User: The target is an SOS1/NGEF-like PH domain-containing protein from Rhabditomorpha.

Target sequence: MDSFEVAEGDEPSKERYVFLFKNKLMITDKNDRTTPATYTHCATIRLDKYTVTTHALHEDTIILKPKELGLPQFSLKPKDSGTAEYVRKAWLKDIAEEQEAYGKRAF

Starting nanobody: QVQLQESGGGLVQPGGSLRLSCAASGRIPNILMMSWFRQAPGKEREFVATAVLKPHLTFYADSVQGRFTVSRDNAKNTVYLQMNSLKPEDTAVYYCAIEVEVPGSGTIEYWGQGTQVTVSS

Predicted starting complex, target first:
Amino acid sequence: MDSFEVAEGDEPSKERYVFLFKNKLMITDKNDRTTPATYTHCATIRLDKYTVTTHALHEDTIILKPKELGLPQFSLKPKDSGTAEYVRKAWLKDIAEEQEAYGKRAF
Amino acid sequence: QVQLQESGGGLVQPGGSLRLSCAASGRIPNILMMSWFRQAPGKEREFVATAVLKPHLTFYADSVQGRFTVSRDNAKNTVYLQMNSLKPEDTAVYYCAIEVEVPGSGTIEYWGQGTQVTVSS
């Protein structure tokens, strides 16, 4: 789990906490006013329905392009600029590993 | 072959509570998460809550955060949804879903038949 500035479709970006599970990302809003902190669901991204790329001009930004009409595009920009490249590389690697595993099984 | 059976739905007044149950039976592979969705008439199915098994995490839709609690009984392969402070807008058919990992095949989702929850005075 890491924090990102997440934009969904044409909406302004917001700080979100992103979880990677098998074949999906969960985009959440963190509530620190509780102990322990709670996470409110914002979106679920099925990785088998998305192509993952990087932004042409902002290499620290992950782009999730939908394969199906009617699904929104997402952009994920690591929140901490000091670690952004490492976070991006790690997440791209982990997402690619999930898509490879799922793609072989799903045809 | 996993079969899901929801129960515990019914009619309740605003401010009331209900507890939904979903029991999984059959040959049950490694369960990754157990979830609740709902569908009101004329609306698309929407996410309500999820219990992730490993790591142990729970997620809620904004509209139910603080009012609903998802929990599970691993010995019974059962997920529960405790619904408190119910509102008319919670009226829907509630569906249970599980996501399982099948070795060599990836992940599969199974869905229940749904249970009606009606909140009306």

All structures and binding changes here are computed predictions, with nothing measured in a lab.

What does M33D/G106D/T107R do to the nanobody?

Expert: Predicted binding is far weaker, so the starting design remains the reference. Binder Met33 lies against target Phe21 and Lys24, whereas the variant has no reliable placement. A charge beside that aromatic ring may be costly, though any of the three substitutions could be responsible.

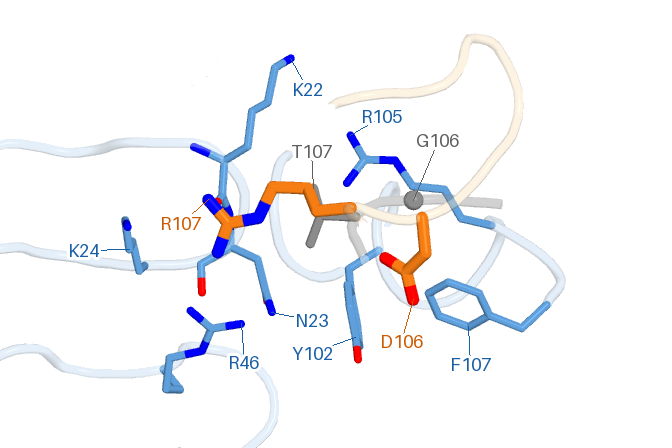
T107R and G106D near target Lys22, Tyr102 and Arg105, with old side chains gray, new ones orange and target residues blue. Throughout, dashed lines are the polar contacts of just the one model drawn; the text follows the consensus of the predictions, so the two can differ.

User: What about L32Y/T50I/G106Q?

Expert: Computed binding is about level, and the reference stays. Tyr32 keeps leucine's contact with target Lys22 and adds a hydrogen bond to its backbone. Two previously little-engaged positions join in: Ile50 meets target Met26, and Gln106 bonds to the backbone of target Arg105. These extra contacts bring no net gain.

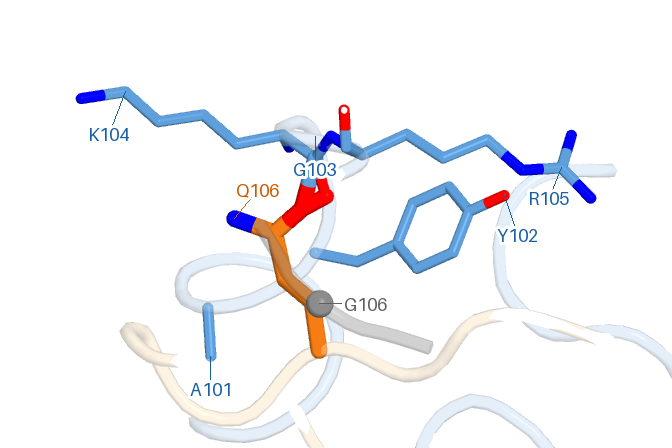
G106Q beside target residues Ala101 to Arg105.

User: And T50L/S105W?

Expert: The predicted effect is strongly negative. In the reference, Thr50 has no lasting target contact and Ser105 only grazes target Arg105. The larger replacements may not fit, but the modelled complex is too uncertain to show that.

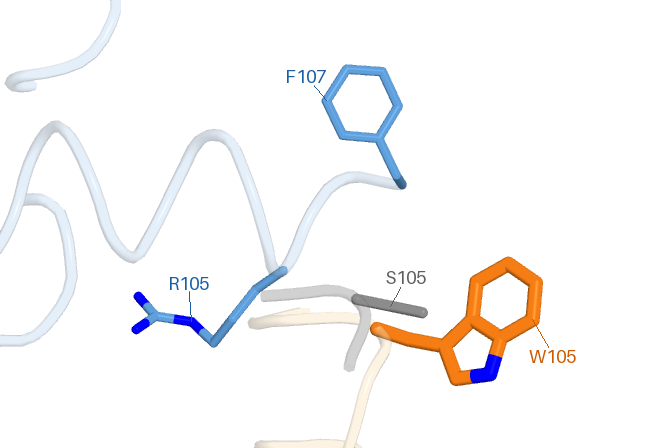
S105W with target Arg105 and Phe107.

User: How does P55F/E99D/E109N fare?

Expert: Computed binding goes down sharply, leaving no dependable pose. Binder Glu99 and Glu109 both form salt bridges with target Lys24, and Glu109 also pairs with target Arg46. Shortening one acid while neutralizing the other could undo this network, although Phe55 may contribute.

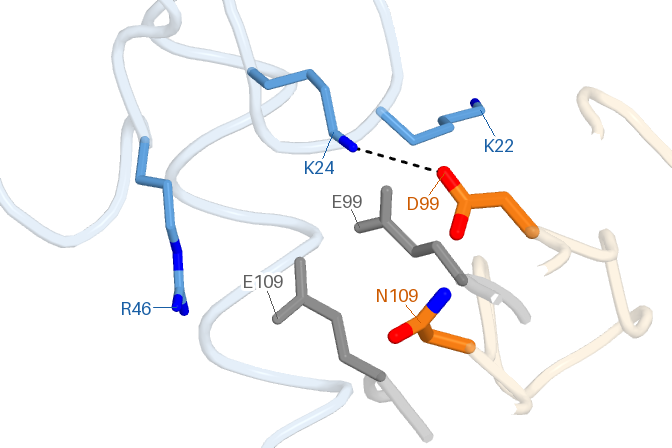
E99D and E109N with target Lys22, Lys24 and Arg46.

User: What happens with P55F/S105R?

Expert: It is inferior by the score. Phe55 loses proline's faint contact with target Phe21, and the binder's new arginine, like the serine before it, only brushes target Arg105. Placing like charges together may be unfavorable.

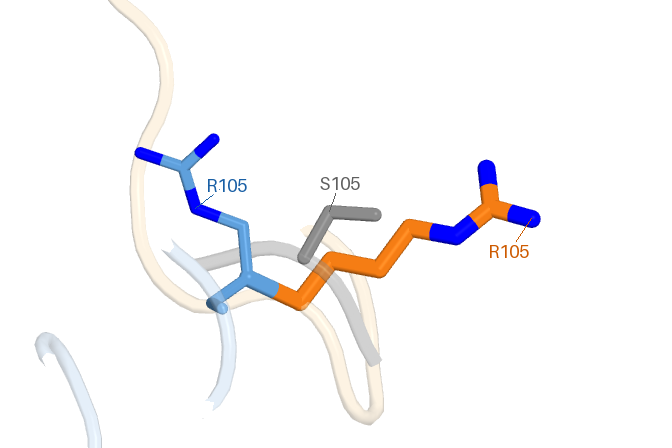
The binder's S105R beside target Arg105.

User: What follows from L57H/E99S/E109V?

Expert: The modelled interaction gets much weaker, and no trustworthy arrangement emerges. This step removes both acids facing target Lys24 and puts a more polar histidine where Leu57 rests on target Phe19 and Phe21. Charge pairing and hydrophobic packing may both suffer.

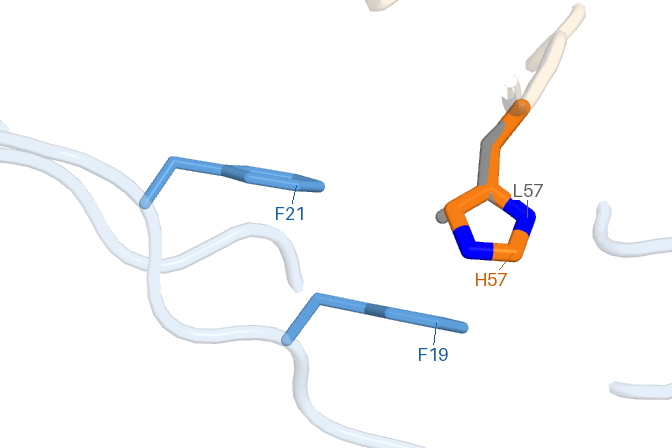
L57H laid onto the reference pose, with target Phe19 and Phe21.

User: And L32W/T50F?

Expert: This pair is far inferior by the score and cannot be placed reliably. Leu32 normally touches target Lys22, while Thr50 has no steady partner. Tyrosine and isoleucine are tolerated at these binder positions in the second step, so the still larger rings may exceed the available room.

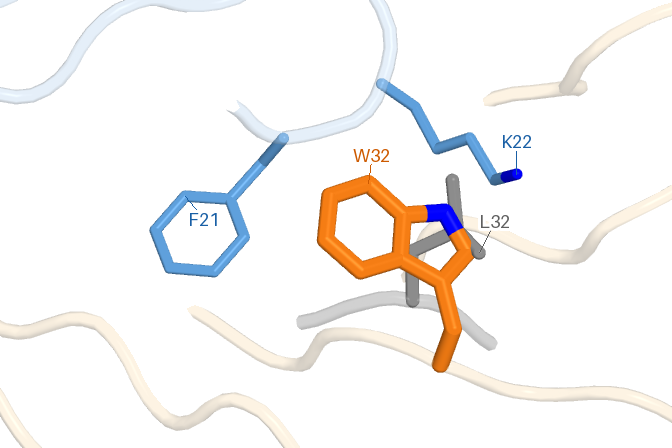
L32W with target Phe21 and Lys22.

User: What does E99D/T107V do?

Expert: Predicted binding is stronger, and this becomes the reference. Asp99 keeps glutamate's salt bridge to target Lys24. Where Thr107 only skims the surface, Val107 settles against target Asn23 and Tyr102. Replacing a hydroxyl with a methyl plausibly suits the tyrosine ring, though neither substitution is tested alone.

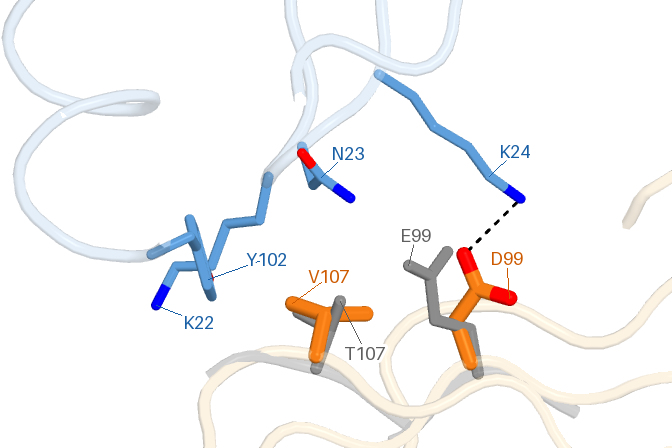
T107V and E99D with target Lys22, Asn23, Lys24 and Tyr102.

User: How about V52H/L57V/G104D?

Expert: Computed binding goes down. His52 retains valine's contact with target Phe21, while position 57 keeps target Phe19 but trades Phe21 for Tyr39. Asp104 gains a backbone hydrogen bond with target Arg105, and binder Pro55 and Val107 pick up packing too. The contacts do not readily explain the decline.

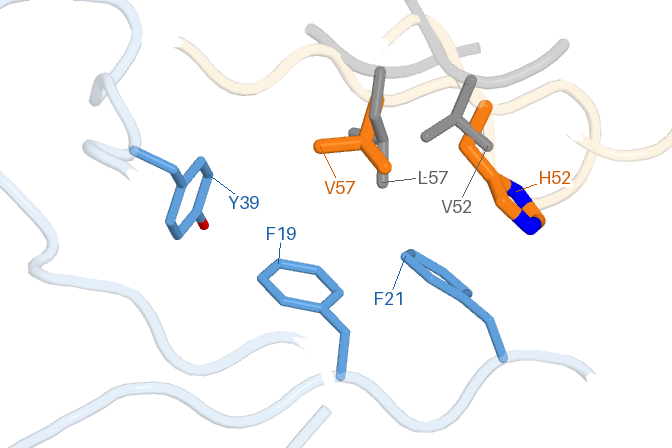
L57V and V52H with target Phe19, Phe21 and Tyr39.

User: And L57S/E101I?

Expert: The predicted effect is heavily negative, with no credible pose. Serine offers little of Leu57's nonpolar surface to target Phe19 and Phe21, and isoleucine cannot replace Glu101's salt bridges to target Lys22 and Arg105. Either loss could matter.

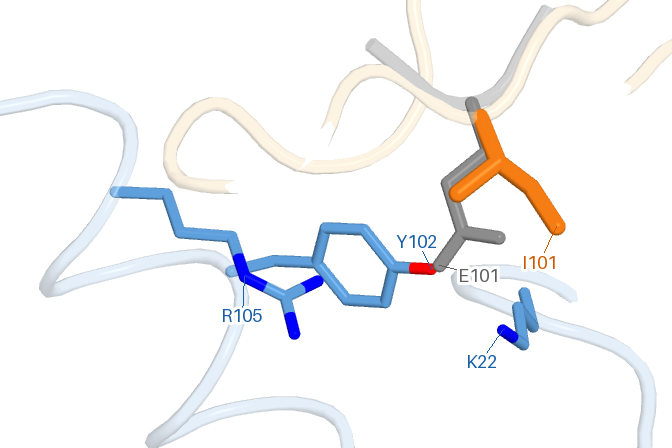
E101I laid onto the reference pose, with target Lys22, Tyr102 and Arg105.

User: What comes of L57A/G106P?

Expert: The modelled interaction gets weaker. Pro106 rests against target Tyr102 and Arg105, which glycine hardly reaches, but Ala57 loses leucine's hold on target Phe19 and Phe21. That loss may outweigh the gain, or proline may constrain the binder's loop unfavorably.

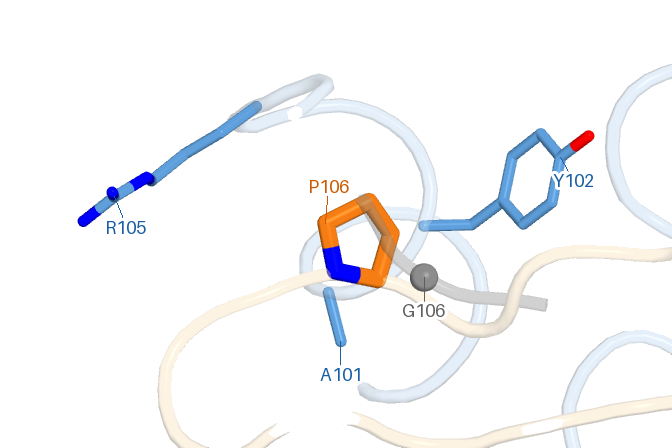
G106P with target Ala101, Tyr102 and Arg105.

User: How does F59Y/G104S/G106R compare?

Expert: Predicted binding is much weaker, and the pose is unresolved. Binder Phe59 nests among target Phe19, Phe21, Met26, Thr28 and Tyr39, where an added hydroxyl may be hard to bury. Arg106 could also repel target Arg105, and this step cannot separate the effects.

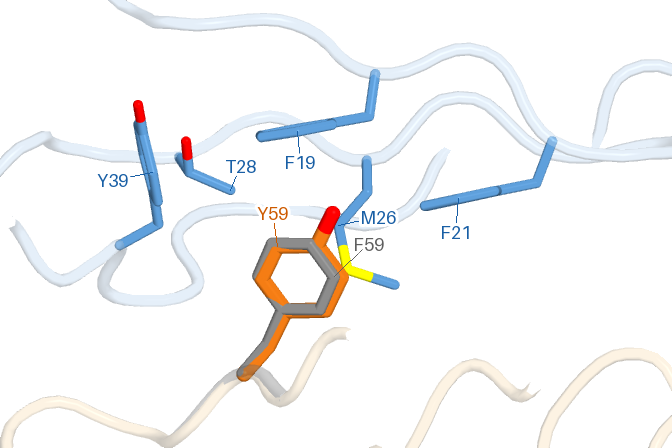
F59Y laid onto the reference pose, among target Phe19, Phe21, Met26, Thr28 and Tyr39.

User: What about L32I/V52I/D99L?

Expert: Computed binding goes far down, without a reliable complex. Leucine cannot maintain Asp99's salt bridge to target Lys24, a plausible cause. The isoleucines also change the shapes presented to target Lys22 and Phe21.

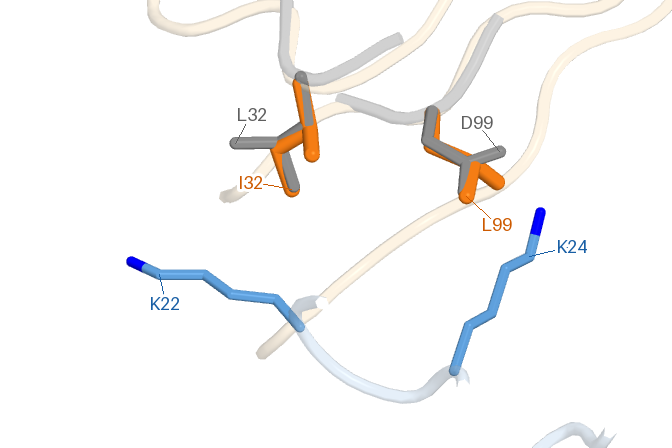
L32I and D99L laid onto the reference pose, with target Lys22 and Lys24.

User: And L32D/M33L/T50A?

Expert: The predicted effect is positive, so all three substitutions enter the reference. Asp32 keeps leucine's contact with target Lys22, hydrogen bonds to its backbone and also reaches target Phe21. Leu33 sits on that phenylalanine as methionine does, and position 50 still has no steady partner.

Elsewhere, binder Thr58 and Tyr60 gain backbone hydrogen bonds with target Tyr39, and Tyr60 meets target Thr38. This strand-like pairing may outweigh what disappears: Leu57's contact with target Phe21, and the salt bridges from Glu101 to target Lys22 and from Glu109 to target Lys24. No single substitution can take the credit.

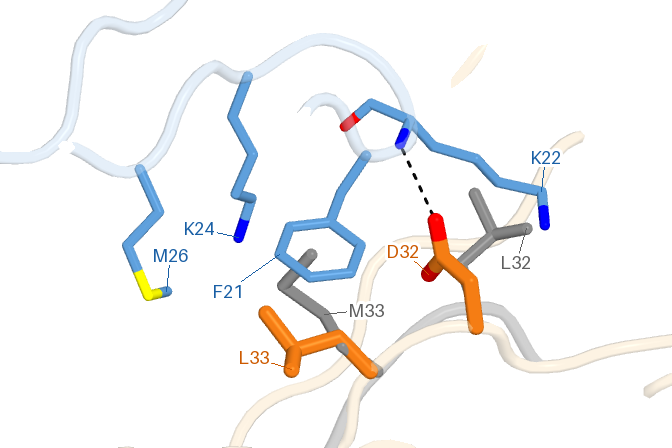
L32D and M33L, with the old binder laid onto the new pose, near target Phe21, Lys22, Lys24 and Met26.

User: What does N30S/G106P do?

Expert: It is inferior by the score. Ser30 gives up asparagine's light touch on target Lys22, while Pro106 leans on target Arg105. Binder Asp32 loses its hydrogen bond and its contact with target Phe21, and Asp99 loses a salt bridge to target Arg46. Both steps containing Pro106 fall short, hinting that the loop prefers flexibility, but neither isolates it.

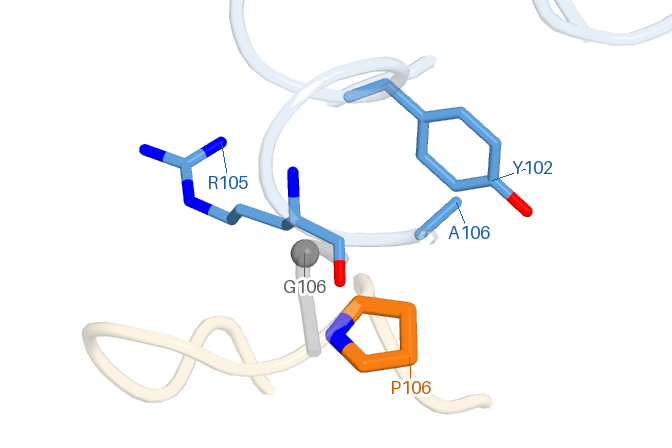
G106P with target Tyr102, Arg105 and Ala106.

User: How does V52A/G104S fare?

Expert: Computed binding goes up, making this the reference. Ala52 still touches target Phe21, and Ser104 loses glycine's marginal contact with target Arg105. The gains lie elsewhere: binder His56, Leu57 and Val107 now meet target Pro36, Tyr39 and Ala101, respectively. A smaller residue at 52 may let the binder settle closer, though serine could also reshape its own loop.

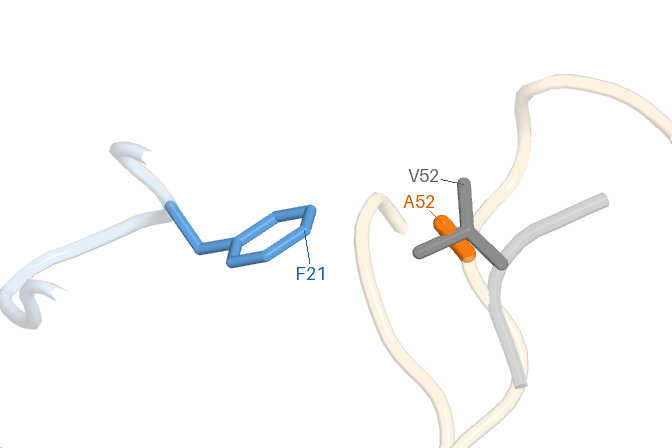
V52A with target Phe21.

User: Which design is best overall, and what does this target want from a binder?

Expert: The best carries L32D/M33L/T50A/V52A/E99D/G104S/T107V, with a confidently modelled interface and far stronger predicted binding than the start.

Its sequence: QVQLQESGGGLVQPGGSLRLSCAASGRIPNIDLMSWFRQAPGKEREFVAAAALKPHLTFYADSVQGRFTVSRDNAKNTVYLQMNSLKPEDTAVYYCAIDVEVPSSGVIEYWGQGTQVTVSS

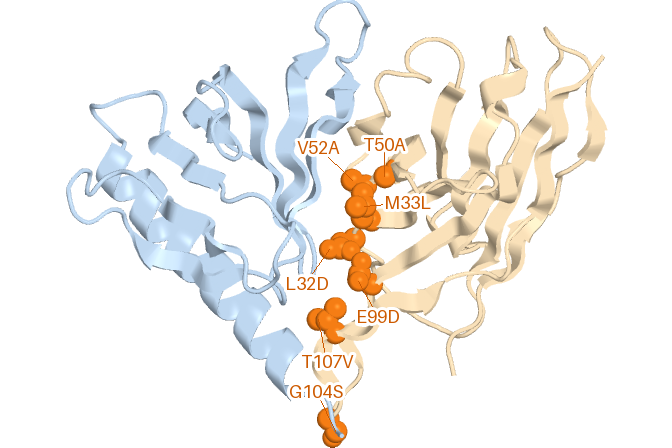
The whole final complex, with the target pale blue, the binder pale orange and side chains that differ from the start as orange spheres.

The predictions favor a hydrophobic center over target Phe19, Phe21, Met26 and Tyr39, supplied by binder Phe59 with Leu33, Phe47, Ala52 and Leu57. Alongside it, the backbones of binder Thr58 and Tyr60 pair with the target strand bearing Tyr39 and His41, and binder Gln65 hydrogen bonds to target Thr38 and Thr40.

Around that center, they favor acids at binder positions 99 and 109 facing target Lys24 and Arg46, Asp32 against target Lys22, and a small nonpolar residue at 107 against target Ala101 and Tyr102.

They disfavor variants that neutralize the acids at 99, 101 or 109, make Leu57 smaller or more polar, add polarity at 33 or 59, combine large rings at 32 and 50, or put proline at 106 or arginine at 105 to 107. Because every step combines substitutions, these preferences at single positions remain inferences.